User: What makes the surface of the endoribonuclease YbeY, from a Dehalococcoidia bacterium, hard for a small helical protein to hold? Here are the two chains.

Target: MPTAYIRPYQRTASGPISSITGLISIVIMPPLSLQPQKPPHPARVTVGSTVGPLPRRLRNLIRQAVLTTLAAEGVAEPVRVEVALTDDGTVRSLKARYLGIDEPTDVLSFPAGDWPGAGRSRVRDLGQVVIAKPFAERQAEAQGQPFERELVFLVVHGVLHLLGYRDEDPAGLEEMRRRGAAITDRIFGQTSPPASGKGEGGP

Starting binder, 78 residues: MSDKELIELLLKESSKNPFQLIRAAEALLEISRESGGENDELIERAFKEMIKIAEKNFGEDQVEDVRELYEEFKEARQ

The two are predicted to dock like this:
């Protein structure tokens, strides 16, 4: 019977922040410092990759996806969002370690956690979106979709998770997929012919 | 922990990955603002070292990001 894989998924020697894979923590940190200062800009998006350099076009697209999602969700305060593209094994290991589920996935979202400088910034740290780039490439190919569109959808989905959307039940999953698709379409499909030729408005 | 000890720890953390680099640089800026410039010589050296770390280990986007934060630091001192 399968016994070699029963050991706990937690790493006992896990230290503080050390790498992209080590950036995860769930601890809620205190508010900003006692001396309020004007933040440098409305949102800071940092993009990192362990699967090779990313072209500037792709980095800008990821930044656009984050900013568009924040705007669509009414986030007006300065926030930080970090987006990491990495390999399948890293994402799978992260899921197993922090969620206890050892299976492949395309995207994980990690709320902001503890680190030596936590609480020293006026920018609210939303957390990280971690994407398995090779997985996303295969998904896009299998669906006949451009990789860039799949990537944007995953970034949007991850940011919605950081903003508190849940997809554990079918209704939540459907809402997140519908909202994510709408935001993704806005980034790629800005056309006049749809009923919304004048903007995003209601029905 | 003292601001000097925190600045040194942030510099150490900044070499680990691009996210720690940018987080550390932002924290340096806030320490300077909160302390009214008490440790600004040390902070400026840390910024310059972080730019070198970005150039050596990460990439031009990270270099540009750290340089932008460094410019904010310099402007706040004026």
């Amino acid at each position: 019977m399968p016994t070699a894989y029963i050991r706990p998924y937690q790493r006992t020697a896990s230290g503080p922040i050390s790498s992209i894979t080590g950036l995860i923590s769930i601890v809620i940190m205190p508010p900003l410092s006692l001396q309020p200062q004007k933040p440098p800009h409305p949102a800071r998006v940092t993009v990192g990759s362990t699967v090779g350099p990313l072209p500037r076009r792709l980095r800008n697209l990821i930044r656009q996806a984050v900013l568009t999602t924040l705007a669509a969700e009414g986030v007006a305060e300065p926030v930080r969002v970090e987006v990491a593209l990495t390999d399948d094994g890293t994402v799978r290991s992260l899921k197993a370690r922090y969620l206890g589920i050892d299976e492949p996935t395309d995207v994980l979202s990690f709320p902001a956690g503890d680190w030596p400088g936590a609480g020293r910034s006026r920018v609210r740290d939303l957390g990280q979106v971690v994407i398995a780039k090779p997985f996303a490439e295969r998904q896009a190919e299998a669906q006949g979709q451009p990789f860039e569109r799949e990537l944007v959808f995953l970034v949007v989905h991850g940011v919605l998770h950081l903003l508190g959307y849940r997809d554990e039940d079918p209704a939540g999953l459907e809402e997140m997929r519908r909202r994510g698709a709408a935001i993704t379409d806005r980034i790629f499909g800005q056309t006049s012919p749809p009923a919304s030729g004048k903007g995003e408005g209601g029905p | 922990m003292s601001d000097k000890e925190l600045i040194e720890l942030l510099l150490k953390e900044s070499s680990k990955n691009p996210f720690q680099l940018i987080r550390a640089a932002e924290a340096l800026l806030e320490i300077s603002r909160e302390s009214g410039g008490e440790n600004d010589e040390l902070i400026e050296r840390a910024f310059k070292e972080m730019i070198k770390i970005a150039e050596k280990n990460f990439g031009e986007d990270q270099v540009e990001d750290v340089r932008e934060l460094y410019e904010e630091f310099k402007e706040a001192r004026q």

Reply: The site mixes two chemistries. Arginines crowd it: Arg44, Arg56, Arg59, Arg80, Arg120 and Arg122. Between them lie an exposed strand edge around Thr46 to Gly48, a greasy corner at Trp115 and Pro116, and an acid, Glu82. A binder has to answer the positive charge and still cover the greasy parts. The starting binder does this mainly with helix 2, helped by helices 1 and 4. Structures and outcomes alike are computed estimates based on predicted interfaces; nothing here has been measured.

User: Take Ala24Gly with Leu69Phe. In the binder, Ala24 on helix 2 only grazes the target's Trp115, while Leu69 on helix 4 lies against Arg44. Could the pair give the binder a tighter hold?

Reply: Yes, a tighter hold is predicted, and both mutations enter the template. Phe69 still covers Arg44 and Gly24 still grazes Trp115, but the pose shifts, and Glu26 and Glu30 each lose a contact. A flat aromatic ring may suit an arginine side chain, though the pair doesn't show which mutation helps.

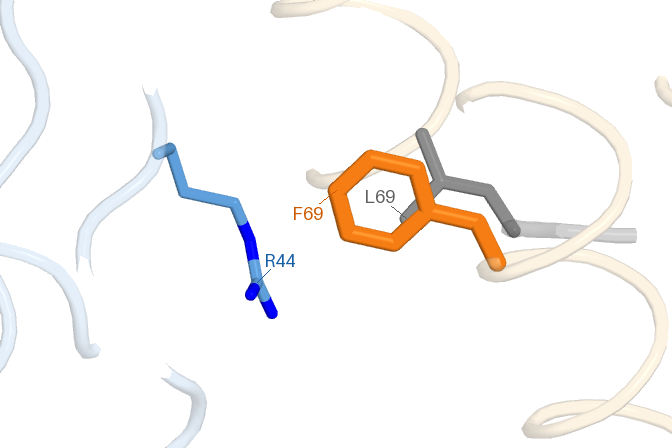
Leu69Phe in close-up, with the old side chain in gray, the new one in orange and the target's Arg44 in blue. These views use one predicted model apiece and draw its polar contacts as dashes; the text counts only contacts that most of the models share.

User: Next, Glu34Lys with Asp65Met. Glu34, on helix 2, forms a salt bridge with the target's Arg120; Asp65, on helix 4, has no steady contact. Would this help or hurt the interaction?

Reply: Hurt, and badly, by prediction; the template stays as it was. The model no longer places the binder with confidence, so no new contacts can be read. Lys34 would bring positive charge towards Arg120, a likely part of the problem, but Asp65Met came along too.

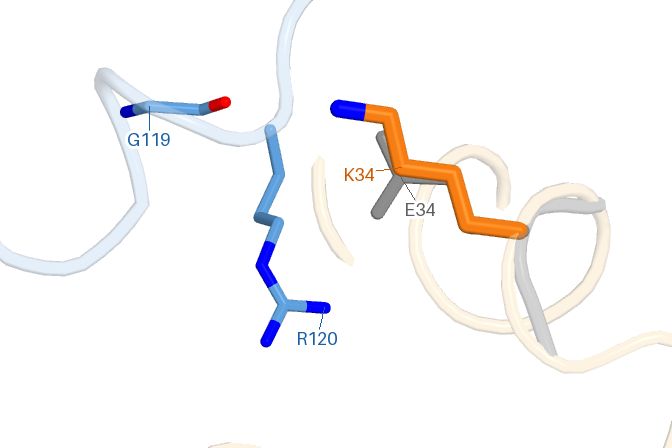
Glu34Lys, laid onto the earlier design's pose, near the target's Gly119 and Arg120.

User: What does Arg23Gln with Glu26Pro do to affinity? On helix 2, Arg23 pairs with the target's Glu82 and lies along Arg80 and Trp115. Glu26 pairs with Arg80 and touches Val123.

Reply: It lowers the predicted affinity sharply, so the template is unchanged. Again the binding pose can't be trusted. Glutamine has no charge to offer Glu82, and proline loses the acid and tends to disrupt helices. Either could be to blame.

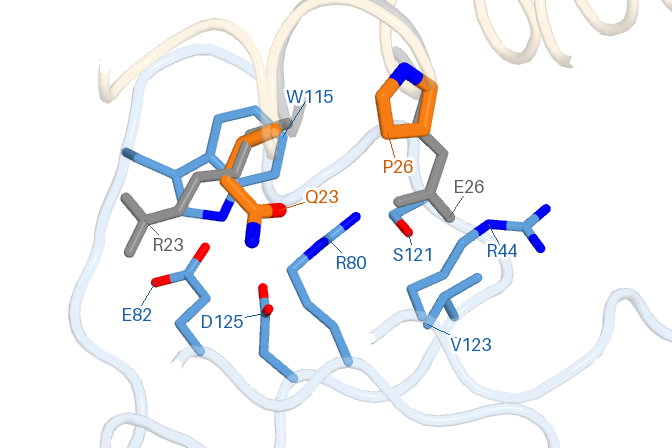
Arg23Gln and Glu26Pro, laid onto the earlier design's pose, with the target's Arg44, Arg80, Glu82, Trp115, Ser121, Val123 and Asp125.

User: I wonder how Ile22Val with Ala27Val affects recognition of the target. Both sit on helix 2, Ile22 against the target's Thr46 and Ala27 against Trp115.

Reply: Recognition is predicted to improve, and the template takes on both. Each valine keeps its predecessor's contact, while Arg23 now also lies against Glu82 and Glu30 against Ser121. Val27 offers Trp115 a little more greasy surface than alanine did, a plausible gain, though the two mutations aren't separated.

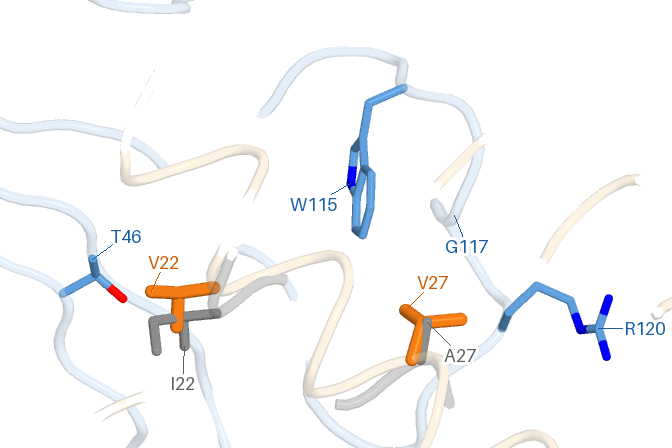
Ile22Val and Ala27Val, with the target's Thr46, Trp115, Gly117 and Arg120.

User: Estimate whether Arg23Lys alone improves, impairs or maintains binding. Arg23 now pairs with the target's Glu82 and lies against it, Arg80 and Trp115.

Reply: It likely impairs binding, by a plain margin, so the template keeps Arg23. Lys23 still pairs with Glu82 and reaches Arg80 and Trp115, but its packing against Glu82 goes, the pose shifts, and the binder's Glu64 loses its salt bridge with Arg59. Positive charge alone seems not to be enough; arginine's larger head group probably matters.

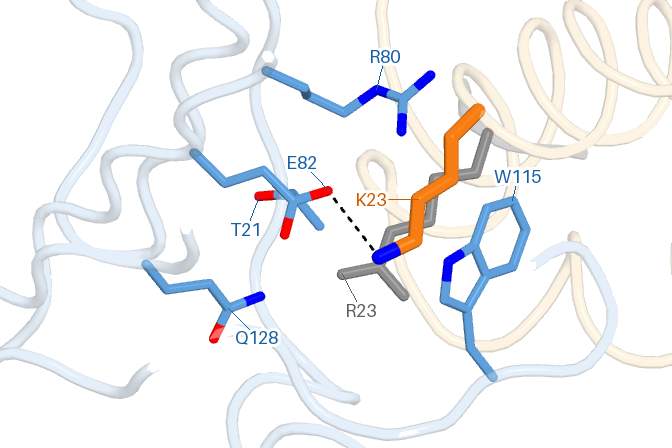
Arg23Lys, with the target's Thr21, Arg80, Glu82, Trp115 and Gln128.

User: Does the variant with Arg23Lys and Ile31Ala enhance binding? Ile31, also on helix 2, has only a faint contact with the target's Arg120; Arg23 is as before.

Reply: No, it is predicted to reduce binding severely, and the template stands. The modelled pose is unreliable. The fall is deeper than with Lys23 alone, so Ala31 appears to add harm, but Ile31's faint contact doesn't explain why.

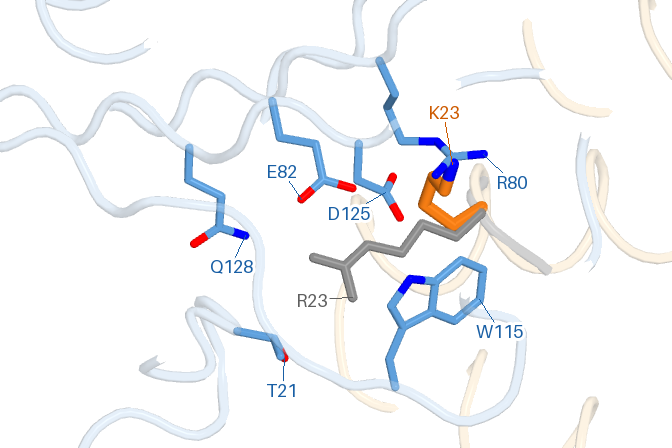
Arg23Lys from this pair, laid onto the earlier design's pose, with the target's Thr21, Arg80, Glu82, Trp115, Asp125 and Gln128.

User: Could Glu26Trp with Gln62Val tighten the hold? Glu26 pairs with the target's Arg80, hydrogen-bonds to Ser121 and touches Val123. Gln62, on helix 4, hydrogen-bonds to the backbone of Val47.

Reply: No, a much looser hold is predicted, and neither mutation is kept. The binder has no dependable placement. Both replacements give up polar partners for greasy bulk, which probably suits neither spot, though their shares can't be told apart.

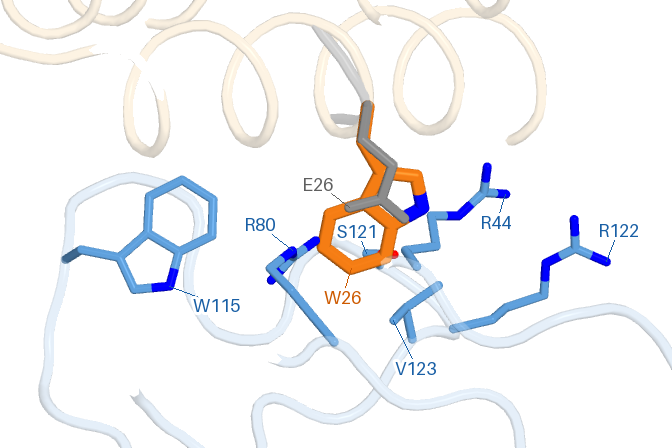
Glu26Trp, laid onto the earlier design's pose, with the target's Arg44, Arg80, Trp115, Ser121, Arg122 and Val123.

User: Would Leu10Lys with Glu30Phe help or hurt? Leu10, on helix 1, rests on the target's Trp115. Glu30, on helix 2, touches Ser121 and pairs with Arg122.

Reply: Hurt, by a large predicted margin; the template holds. No trustworthy pose emerges. The pair puts a charge where a greasy residue met Trp115 and removes the acid facing Arg122, so both changes plausibly work against the site.

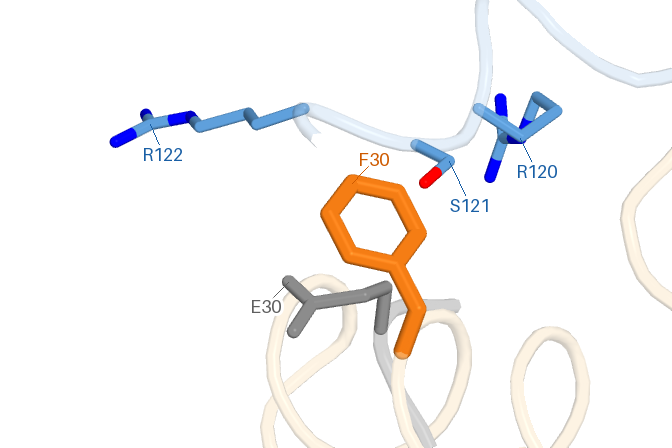
Glu30Phe, with the target's Arg120, Ser121 and Arg122.

User: What does Phe19Trp with Glu64His do to affinity? Phe19, on helix 2, fills the strand surface formed by the target's Thr46, Val47, Gly48, Glu82, Val83 and Ala84. Glu64, on helix 4, pairs with Arg59.

Reply: Predicted affinity drops a long way, so both originals remain. The pose shifts: Trp19 lands on Thr21, Trp115 and Asp125 and hydrogen-bonds to Glu82, while His64 finds no steady partner. Arg23 turns to Asp125, and Val22 leaves Thr46. Tryptophan may simply be too large for phenylalanine's place, but the loss of Glu64 is mixed in.

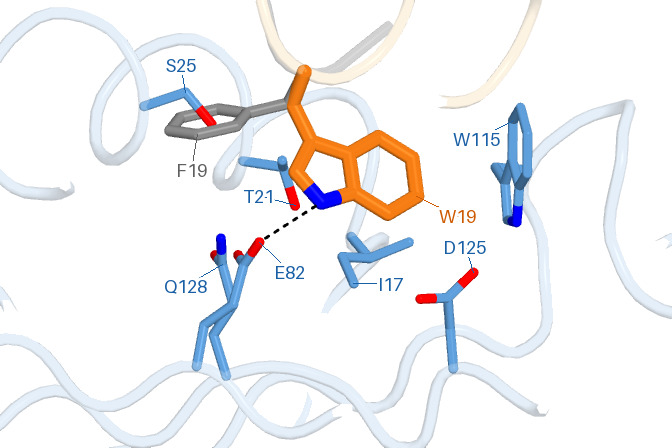
Phe19Trp, with the old binder laid onto the new pose, and the target's Ile17, Thr21, Ser25, Glu82, Trp115, Asp125 and Gln128.

User: How would Leu6Asn with Gly24Phe affect recognition? Leu6, on helix 1, covers the target's Pro116 and Arg120; Gly24 only grazes Trp115.

Reply: Recognition suffers heavily in the prediction, and the template is untouched. Neither new residue makes a steady contact, and the shifted pose also costs Leu9 its place on Pro116 and Glu26 its touch on Val123. Asparagine is a poor greasy partner for proline, and phenylalanine may be too bulky at 24; the trial can't apportion the damage.

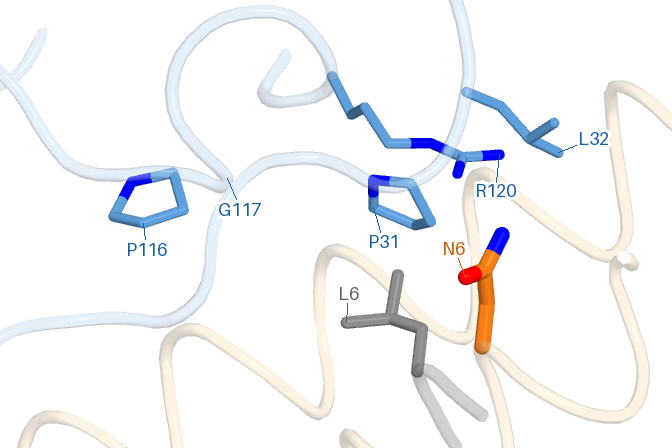
Leu6Asn, with the target's Pro31, Leu32, Pro116, Gly117 and Arg120.

User: Estimate the effect of Glu26Arg with Glu34His. Glu26 serves the target's Arg80, Ser121 and Val123; Glu34 pairs with Arg120.

Reply: It likely impairs binding, and strongly; both glutamates stay. The predicted placement falls apart. Arg26 would set like charge near Arg80, and histidine lacks glutamate's negative charge, so the pair probably weakens the answer to the arginines.

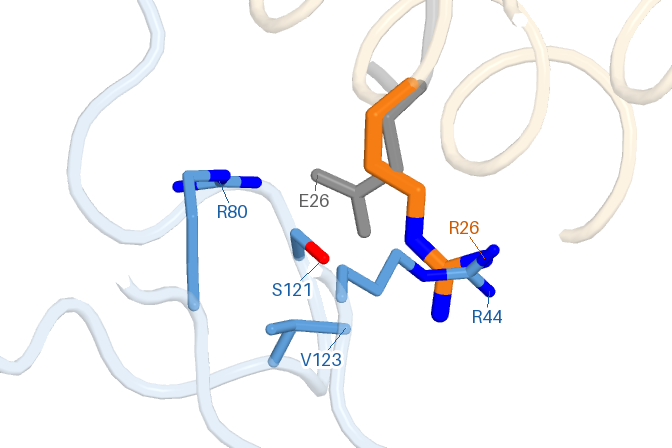
Glu26Arg, laid onto the earlier design's pose, with the target's Arg44, Arg80, Ser121 and Val123.

User: Does Leu6Ile with Glu13Ser enhance binding? Leu6 covers the target's Pro116 and Arg120, and Glu13, also on helix 1, just brushes Pro116.

Reply: No, binding is predicted to be plainly weaker, though not drastically, and the template keeps both originals. Ile6 holds Arg120 but lets go of Pro116, Ser13 still brushes that proline, and Leu10 moves onto it. Isoleucine's different shape may fit less well, but Glu13Ser clouds the comparison.

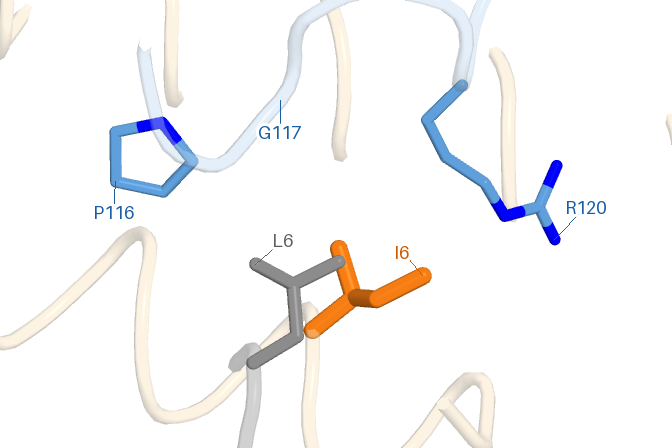
Leu6Ile, with the target's Pro116, Gly117 and Arg120.

User: Could Glu26Leu, on its own, give a tighter hold? Glu26 still has its salt bridge with the target's Arg80, its hydrogen bond to Ser121 and its contact with Val123.

Reply: No, a far looser hold is predicted, and Glu26 stays. The pose loses all confidence. With nothing else changed, the fall belongs to this position: leucine has neither the charge for Arg80 nor a polar group for Ser121.

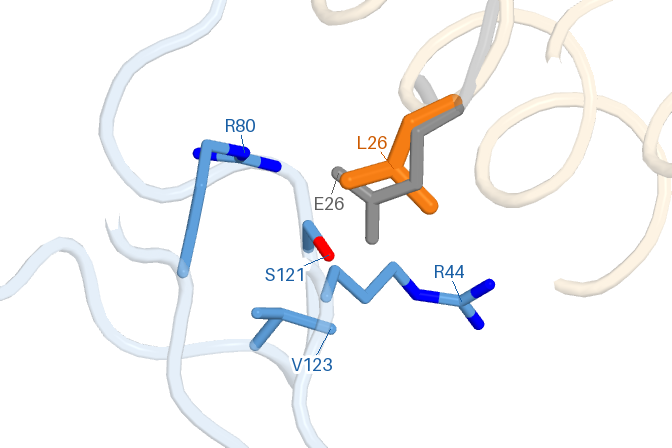
Glu26Leu, laid onto the earlier design's pose, with the target's Arg44, Arg80, Ser121 and Val123.

User: Would Arg23Lys with Ile31Tyr help or hurt? Arg23 pairs with the target's Glu82 and lies along Arg80 and Trp115; Ile31 faintly meets Arg120.

Reply: Hurt, with a large predicted loss, so nothing changes in the template. No pose can be relied on. Lys23 alone cost less, which suggests that tyrosine at 31 adds harm, but the contacts don't say how.

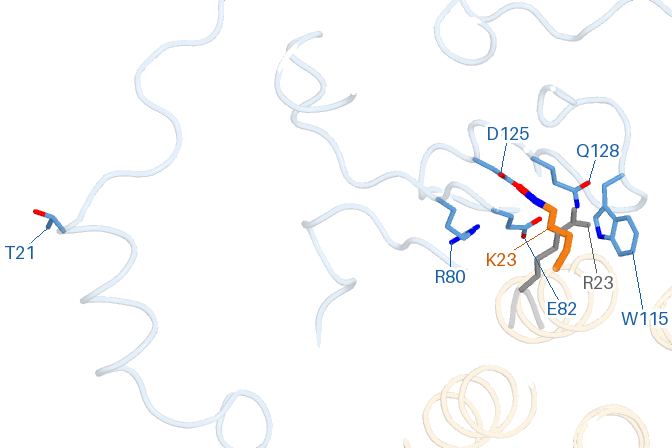
Arg23Lys from this pair, with the target's Thr21, Arg80, Glu82, Trp115, Asp125 and Gln128.

User: What does Asp61Asn do to affinity? Asp61, on helix 4, forms a salt bridge with the target's Arg59 and lies against it.

Reply: It raises the predicted affinity, and Asn61 joins the template. Asn61 still lies against Arg59 and now hydrogen-bonds to the backbone of Leu54. Elsewhere, Glu26 gains a hydrogen bond to the backbone of Arg122, while Leu6 loses Arg120. The neutral side chain gives up a salt bridge, but its new polar contact, with the small resettling around it, may more than repay that.

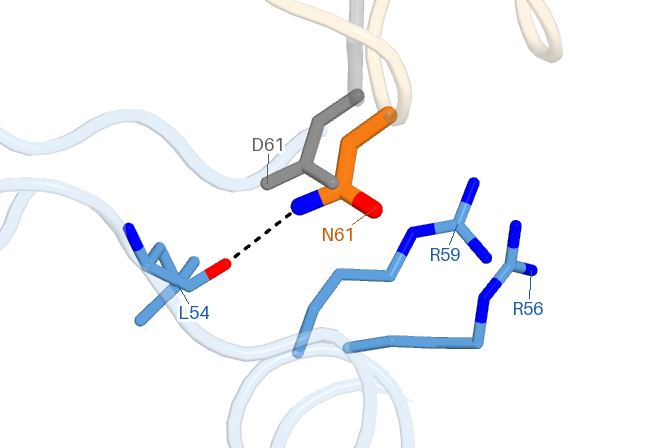
Asp61Asn, with the target's Leu54, Arg56 and Arg59.

User: How does Arg23Gln with Glu68Asp affect recognition? Arg23 pairs with the target's Glu82 and touches Arg80 and Trp115; Glu68, on helix 4, has no steady contact.

Reply: Recognition is predicted to suffer greatly, and the template keeps both residues. The pose is again uncertain. Losing the charge that meets Glu82 is the likelier cause, since Glu68 had no steady partner, but the pair leaves some doubt.

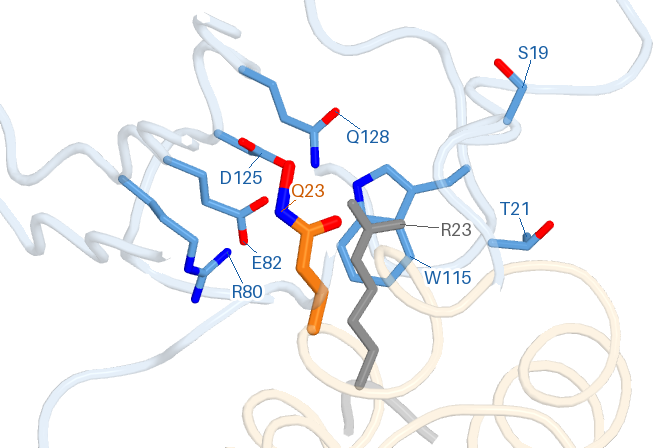
Arg23Gln, with the target's Ser19, Thr21, Arg80, Glu82, Trp115, Asp125 and Gln128.

User: Which design is the overall best, and what does it teach about this target?

Reply: The best is the template with Ile22Val, Ala24Gly, Ala27Val, Asp61Asn and Leu69Phe, predicted to bind far better than the start.

Final binder: MSDKELIELLLKESSKNPFQLVRGAEVLLEISRESGGENDELIERAFKEMIKIAEKNFGENQVEDVREFYEEFKEARQ

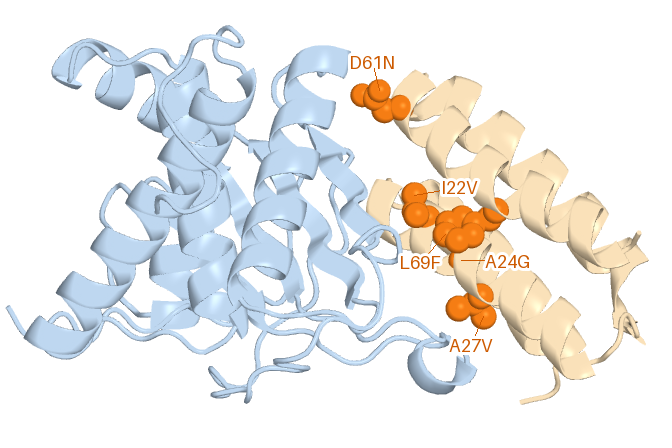
The whole final complex, with the target in pale blue, the binder in pale orange and the side chains that differ from the start as orange spheres.

The predictions favor a helix 2 that alternates greasy and charged contacts. Position 26 wants an acid for Arg80 and Ser121: leucine alone is ruinous there, and tryptophan, arginine and proline fail in pairs. Position 23 wants arginine, between Glu82 and Trp115; lysine alone is worse, and glutamine fails in both its pairs. Acids at 30 and 34 suit Arg122 and Arg120, though their replacements were only tried in company.

For the greasy parts, the predictions favor phenylalanine at 19 on the strand surface, valine at 27 by Trp115, and leucines at 6 and 10 on helix 1, all with the doubt that paired mutations leave. On helix 4, Phe69 accompanies a gain beside Arg44, and Gln62 keeps a polar link to Val47. Asn61 is the clear reminder that not every arginine needs an acid: there, a neutral polar side chain is predicted to do better.

What to avoid, then, is positive or greasy replacements for the acids on helix 2, charge against Trp115, and bulk at position 24, the last two being less certain. Ile31 is also best left alone, even though its contacts don't show why.